# Side-chain changes in a minibinder against a bacterial carrier domain-containing protein

The binder covered a largely helical surface of the target, a bacterial carrier domain-containing protein, where exposed hydrophobic side chains lay among polar and charged ones. All structures and outcomes below were computed, so statements about binding describe the quality of a modelled interface and were never tested by experiment.

Target sequence: MHNLTTDSVLDELQPIFQEALDKPNLTVTLSSNAMNTPDWDSLAHIEIIEMVERHYKIKFGLGELQDLKDVNDLVKLTIEKVAKL

Starting 70-residue minibinder: SKYAELREEVVEEAAKIKGRSEEELERLMEYMSDEEIEEILAEGGSEEEKRNRVLEVFLDRLDGFYKWLQ

Modelled complex:
């Protein structure tokens, strides 16, 4: 069983965001979103989601994705999906 | 996918309505499961009515998804 916490998932998201946004020095926080993070466009968002799914071996639904507002929401959804594996 | 032709038709129409790339919407359509599509189709009607219902649901989900990127 993965020992996932908010902090551990946030740490694991850093290289995912860094690669998807091509910003190797980027640090995201729980309040990060597309409005406060440069270059987070629709294609980058889709790539981030795909990378999260691959990393944790989970699948999201579009109904779940439409409600996400920030990285905190993504972290919580990720923990929830992994717990249901 | 079991509904590949339906998904393609819905994506093509949604792309025209939203002014978005078909490639982007094809990737997002994969997040609507076959089970969800089956539930929408189960309400019945003509084939055109069924396709339009799937389209309406997809468009609503896209509006929500793209609010993240405002």
């Amino acid at each position: 069983m993965h020992n996932l916490t908010t902090d551990s998932v946030l740490d694991e998201l850093q290289p995912i965001f860094q690669e998807a946004l091509d910003k190797p020095n980027l640090t995201v926080t729980l309040s990060s979103n597309a409005m406060n993070t440069p270059d987070w466009d629709s294609l980058a968002h889709i790539e981030i989601i795909e990378m999260v799914e691959r990393h944790y071996k989970i699948k999201f639904g579009l109904g779940e994705l439409q409600d996400l507002k920030d990285v905190n929401d993504l972290v919580k959804l990720t923990i929830e999906k992994v717990a249901k594996l | 996918s079991k509904y590949a032709e339906l998904r393609e038709e819905v994506v093509e129409e949604a792309a025209k309505i939203k002014g978005r790339s078909e490639e982007e919407l094809e990737r997002l359509m994969e997040y609507m499961s076959d089970e969800e599509i089956e539930e929408i189709l189960a309400e019945g009607g003509s084939e055109e009515e069924k396709r339009n219902r799937v389209l309406e649901v997809f468009l609503d989900r896209l509006d929500g998804f793209y609010k993240w990127l405002q």

In the starting model, binder helices 2 and 4 and the loops following them met the target around S42, H45, I46 and L62. Each round changed the parent sequence, meaning the best design up to that point, and was compared with it.

## Round 1: F65S

F65S, in binder helix 4, lowered predicted affinity. The phenylalanine had rested against target H45 and I46, whereas the serine variant could not be placed reliably. A small polar side chain probably left this patch uncovered.

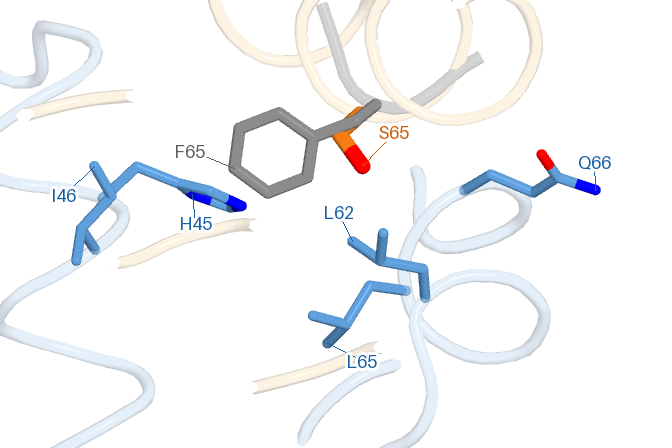
F65S beside target H45, I46 and L62, with the old side chain in gray, the new one in orange and target residues in blue. Each close-up shows one of several predicted models, with close polar atoms joined by dashes; the text follows the consensus of the predictions, so the two can differ.

## Round 2: Y31E

Y31E, in helix 2, outperformed the parent sequence in silico and was carried forward. Tyrosine had contacted target I49, F60, L62 and L65 and hydrogen-bonded to E53. Glutamate kept the L62 and L65 contacts and a backbone-to-backbone hydrogen bond with L62, and added a salt bridge to target K59. That bridge, or removal of the bulky ring, may have outweighed repulsion from the nearby E53.

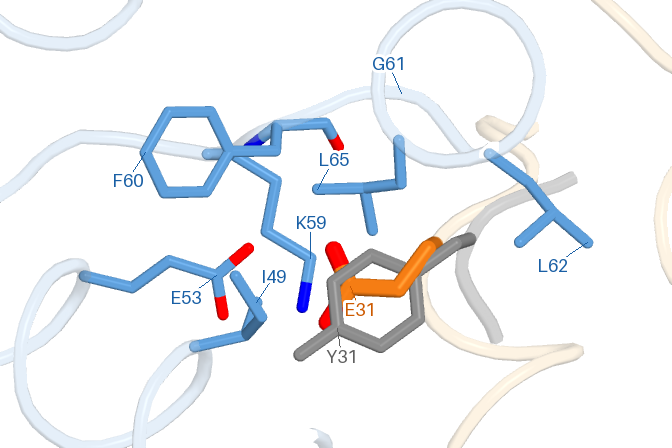
Y31E with target E53, K59, L62 and L65.

## Round 3: R27G

Predicted affinity was far lower with R27G in helix 2. Arginine had lain against target I46 and formed a salt bridge with E50, and without it no dependable binding mode emerged. Glycine can supply neither interaction and may also have loosened the helix.

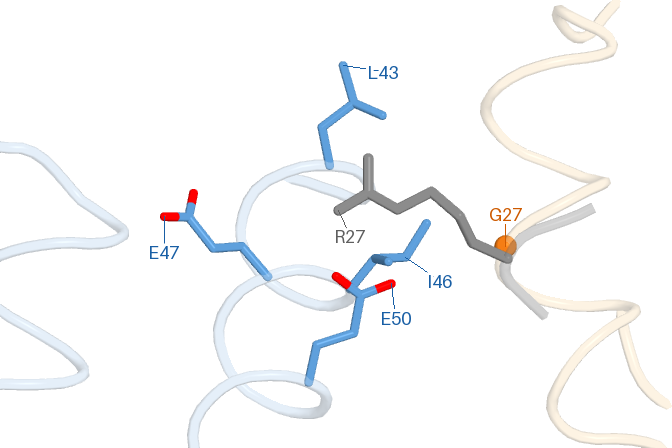
R27G near target I46 and E50.

## Round 4: E31D

E31D underperformed in silico by a wide margin. Glutamate had reached target K59, L62 and L65, but the aspartate variant had no well-defined position on the target. Since the charge was unchanged, aspartate's shorter reach or weaker helix preference was the likely cause.

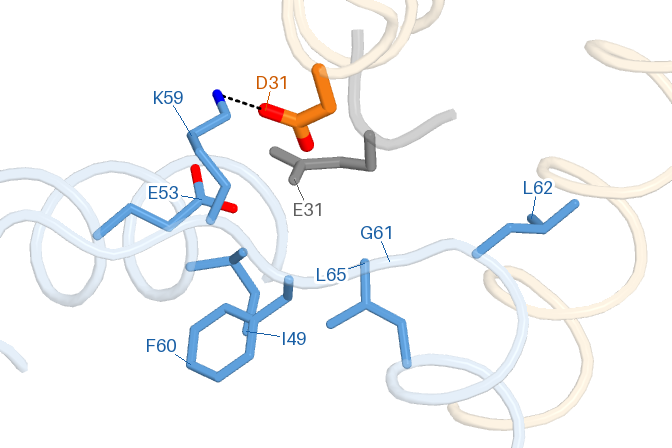
E31D among target E53, K59 and L62.

## Round 5: E24V

With E24V in helix 2, predicted affinity was much lower. Glutamate had hydrogen-bonded to target S42 while touching L43 and I46; with valine, the arrangement of the complex became uncertain. Its short, branched side chain cannot form that bond, which may explain the loss.

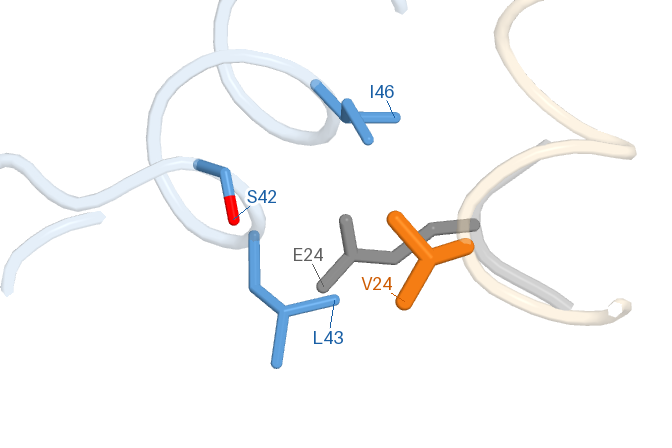
E24V laid onto the earlier design's pose, with target S42, L43 and I46.

## Round 6: R61M

R61M, in helix 4, left predicted affinity about the same and was not adopted. Methionine preserved arginine's contacts with target L62, G63 and Q66, although binder M32 lost touch with L62. The positive charge therefore appeared dispensable.

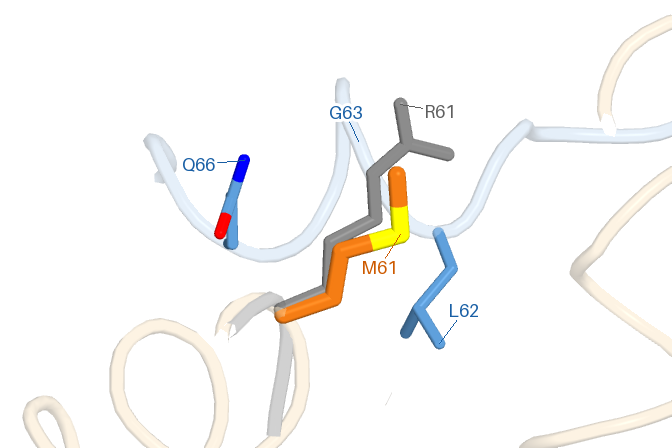
R61M alongside target L62, G63 and Q66.

## Round 7: L69Q

In the binder's C-terminal loop, L69Q strongly underperformed in silico. Leucine had sat against target D41 and S42, and the glutamine variant yielded no trustworthy pose. Although both target residues are polar, a nonpolar side chain seemed to fit against them better.

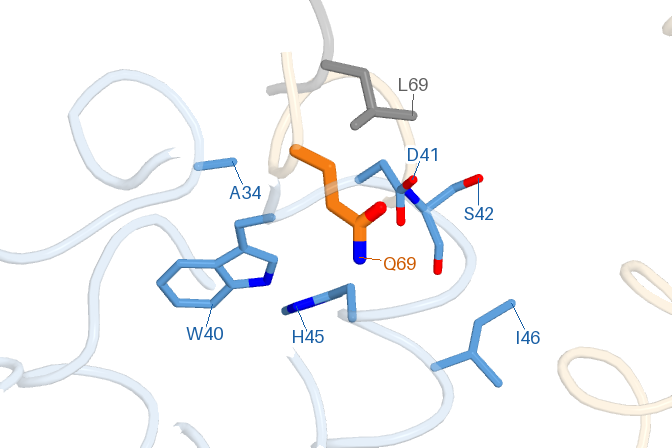
L69Q superimposed on the earlier design's pose, near target D41, S42 and H45.

## Round 8: R27A

R27A gave far lower predicted affinity. It removed the side chain that engaged target I46 and E50, and the binder's placement again became unreliable. Because alanine favors helices, this pointed to arginine's own interactions, more than glycine's flexibility, as the explanation for round 3.

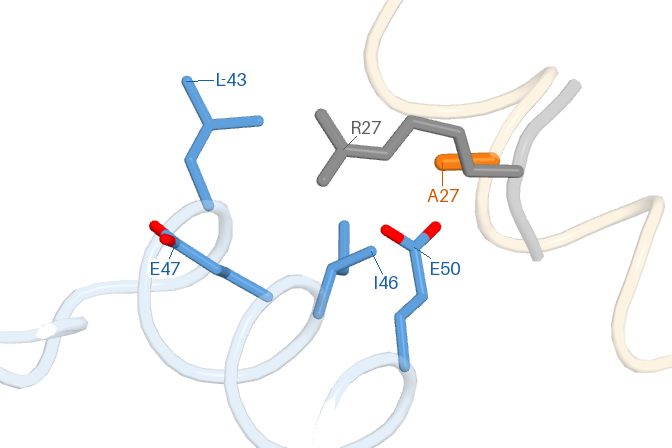
R27A facing target L43, I46, E47 and E50.

## Round 9: E31M

Predicted affinity was higher with E31M, which entered the parent sequence. Methionine gave up the salt bridge to target K59 and the L65 contact, kept the packing and backbone hydrogen bond with L62, and reached I49. It also removed the negative charge near target E53. A flexible hydrophobic chain apparently suited this site better than a charged one.

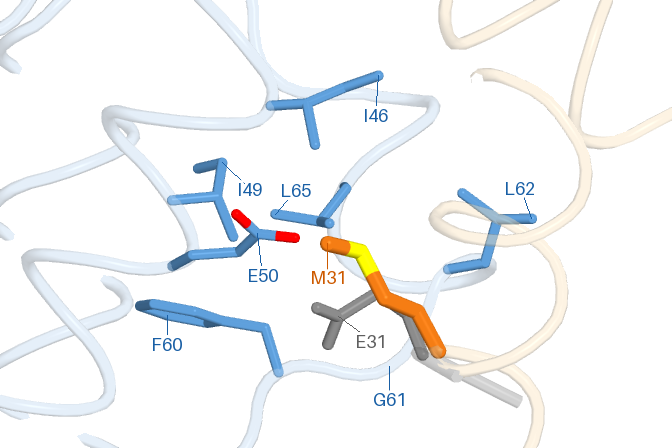
E31M with target I49, F60, L62 and L65.

## Round 10: G64V

G64V, in helix 4, underperformed heavily in silico. Glycine had only grazed target Q66, whereas valine made fuller contact, and binder M31 gained a contact with target L65. These additions did not account for the result; a branched side chain may have been hard to accommodate here.

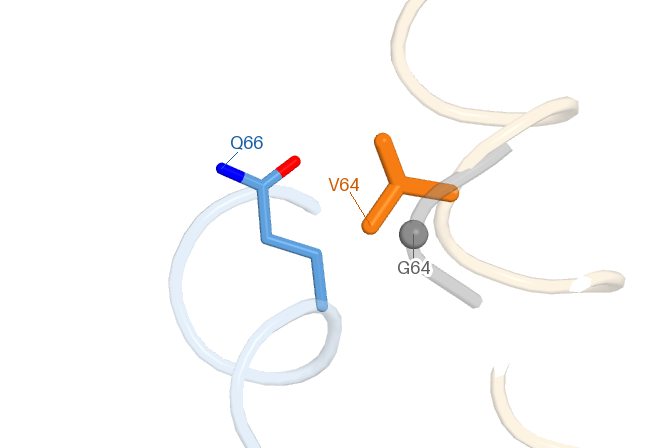
G64V next to target Q66.

## Round 11: E24I

The E24I variant had much lower predicted affinity than the parent sequence. No convincing complex was obtained once the glutamate facing target S42, L43 and I46 was gone. As with valine, hydrophobic bulk seemed unable to replace the hydrogen bond, though the branching common to both may also have mattered.

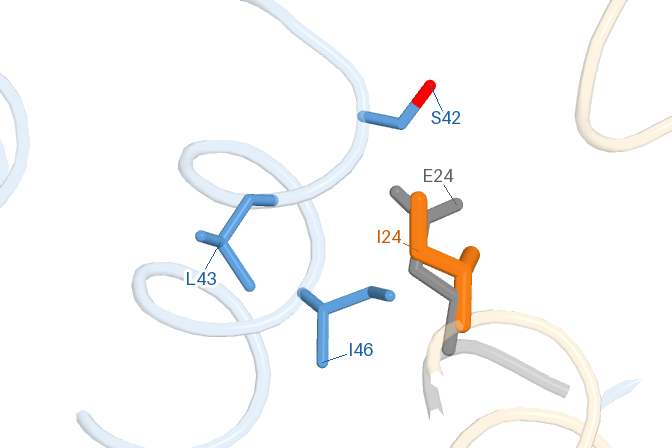
E24I beside target S42, L43 and I46.

## Round 12: R61T

R61T underperformed the parent sequence in silico. Threonine retained target L62 and Q66 but lost G63, while binder M31 picked up target L65. These small shifts offered no clear explanation, and the poor fit of a β-branched residue in a helix was a possible cause.

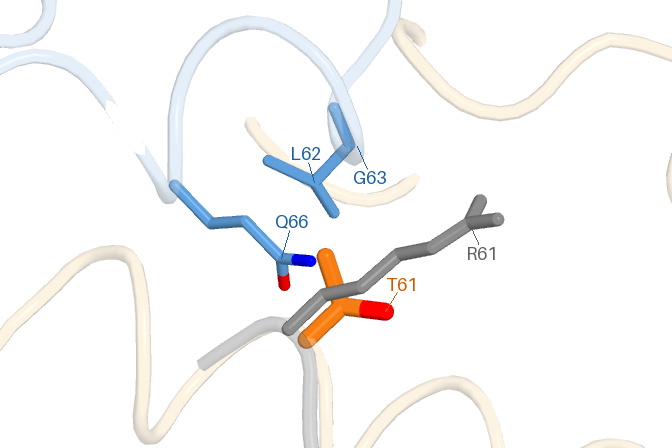
R61T near target L62, G63 and Q66.

## Round 13: R61N

Predicted affinity was essentially unchanged by R61N, and the parent sequence kept its arginine. Asparagine touched target L62 but neither G63 nor Q66. Those contacts thus seemed to contribute little, making the loss of G63 an unlikely reason for threonine's result.

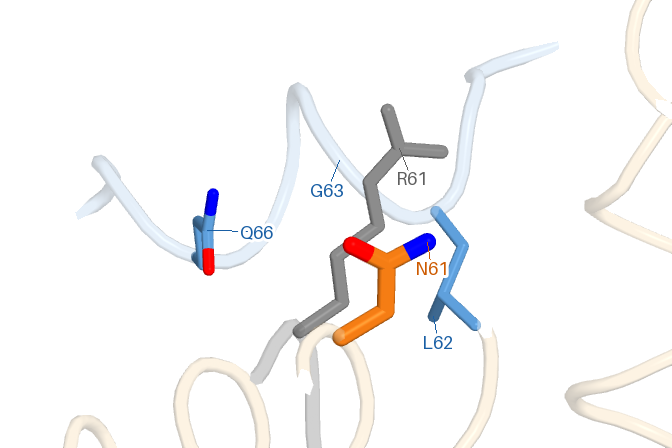
R61N with target L62, G63 and Q66.

## Round 14: W68Y

W68Y, in the C-terminal loop, far outperformed the parent sequence in silico and was retained. Tryptophan had contacted target H45, L68, K69 and D70, whereas tyrosine lay against D67 and K69. The smaller, hydroxyl-bearing ring may have better matched this charged target loop, although the contacts alone did not explain so large a gain.

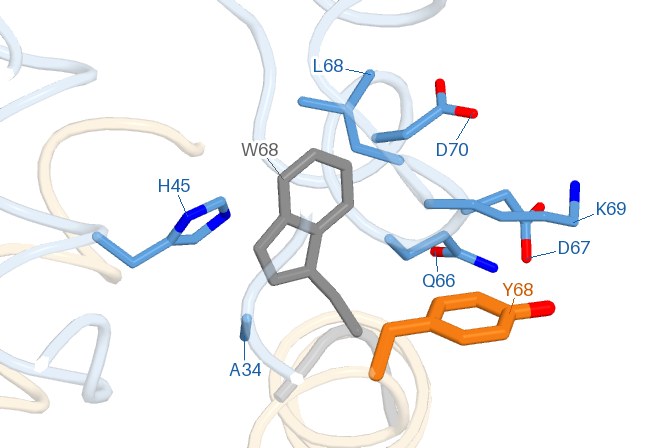
W68Y among target H45, D67, L68, K69 and D70.

## Round 15: F65A

F65A sharply lowered predicted affinity. In the parent sequence the ring spanned target H45, I46, L62 and L65, and with alanine the binding mode was unresolved. Together with the serine result, this suggested that the position needed a large hydrophobic group.

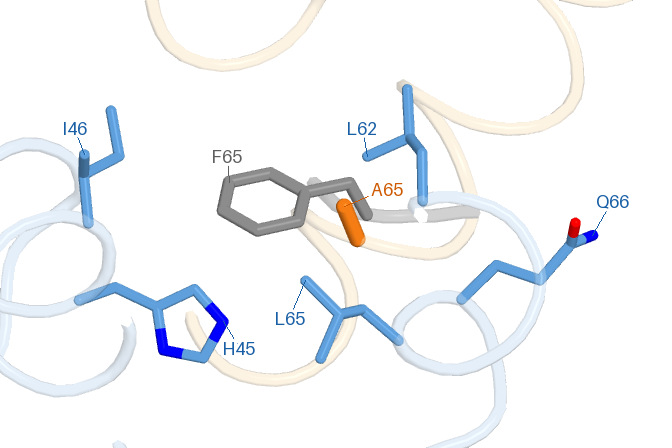
F65A facing target H45, I46, L62 and L65.

## Round 16: F65W

F65W underperformed in silico. Tryptophan kept phenylalanine's contacts and added a hydrogen bond to target S42, but binder E24 lost its contact with target I46. The larger ring may have disturbed neighboring packing by more than the new bond could repay.

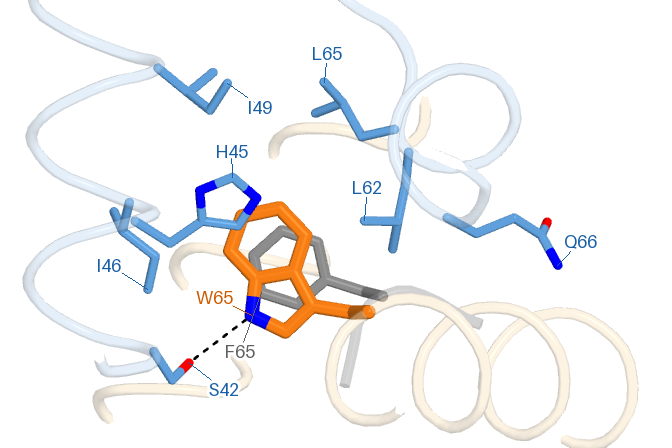
F65W with target S42, H45, I46, L62 and L65.

## Round 17: E35A

E35A, in helix 3, performed on a par with the parent sequence in silico and was not kept. Neither glutamate nor alanine touched the target consistently, as expected for a position outside the interface.

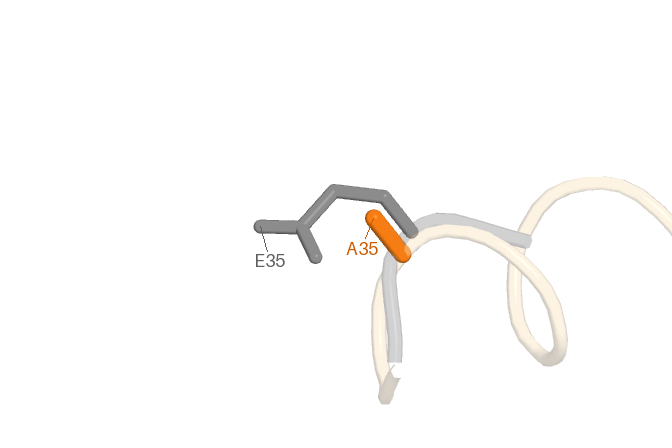
E35A, with no target residue close enough to be drawn.

## Round 18: E13R

Reversing a charge in helix 1 with E13R made no appreciable difference to predicted affinity, so the parent sequence stood. The position had no persistent target contact before or after the change.

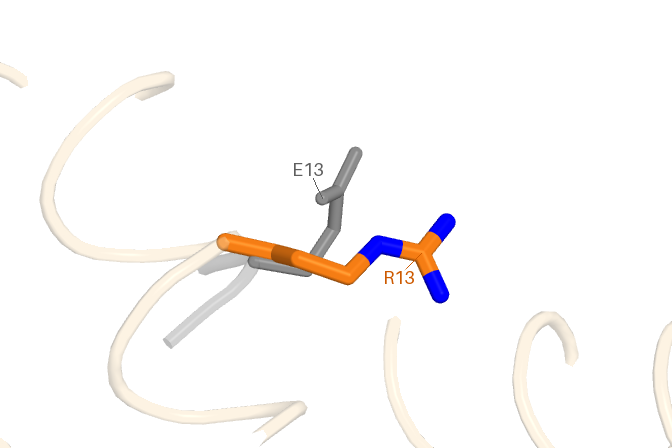
E13R, with no target residue near enough to appear.

## The final design

The best design carried Y31M, reached by way of glutamate, and W68Y. Its predicted affinity was far higher than that of the starting design, and its interface was modelled with confidence.

Final sequence: SKYAELREEVVEEAAKIKGRSEEELERLMEMMSDEEIEEILAEGGSEEEKRNRVLEVFLDRLDGFYKYLQ

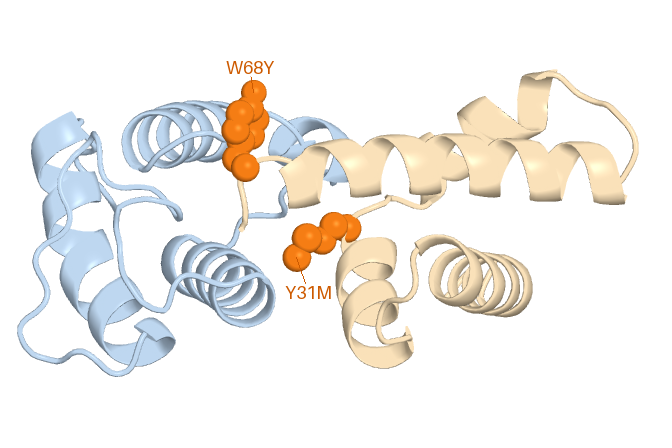
The whole final complex, with the target in pale blue, the binder in pale orange and the side chains changed by Y31M and W68Y as orange spheres.

## What the target wanted from a binder

The predictions favored hydrophobic cover over target I46, I49, L62 and L65. Binder position 65 did best with phenylalanine, ahead of both smaller residues and tryptophan. Position 31 did best with flexible, nonpolar methionine, its backbone hydrogen-bonded to target L62. Binder L28, M32 and F58 also touched this patch but were not varied.

Around that core, the models preferred binder E24 hydrogen-bonded to target S42, binder R27 paired with target E50, tyrosine at binder position 68 against target D67 and K69, and leucine at binder position 69 against target S42 and H45. Binder position 61 accepted arginine, methionine or asparagine, and positions 13 and 35 were indifferent to the changes tried.

On the binder, the predictions argued against β-branched residues at helical positions 24, 61 and 64, truncation of R27 or F65, aspartate at 31 and glutamine at 69.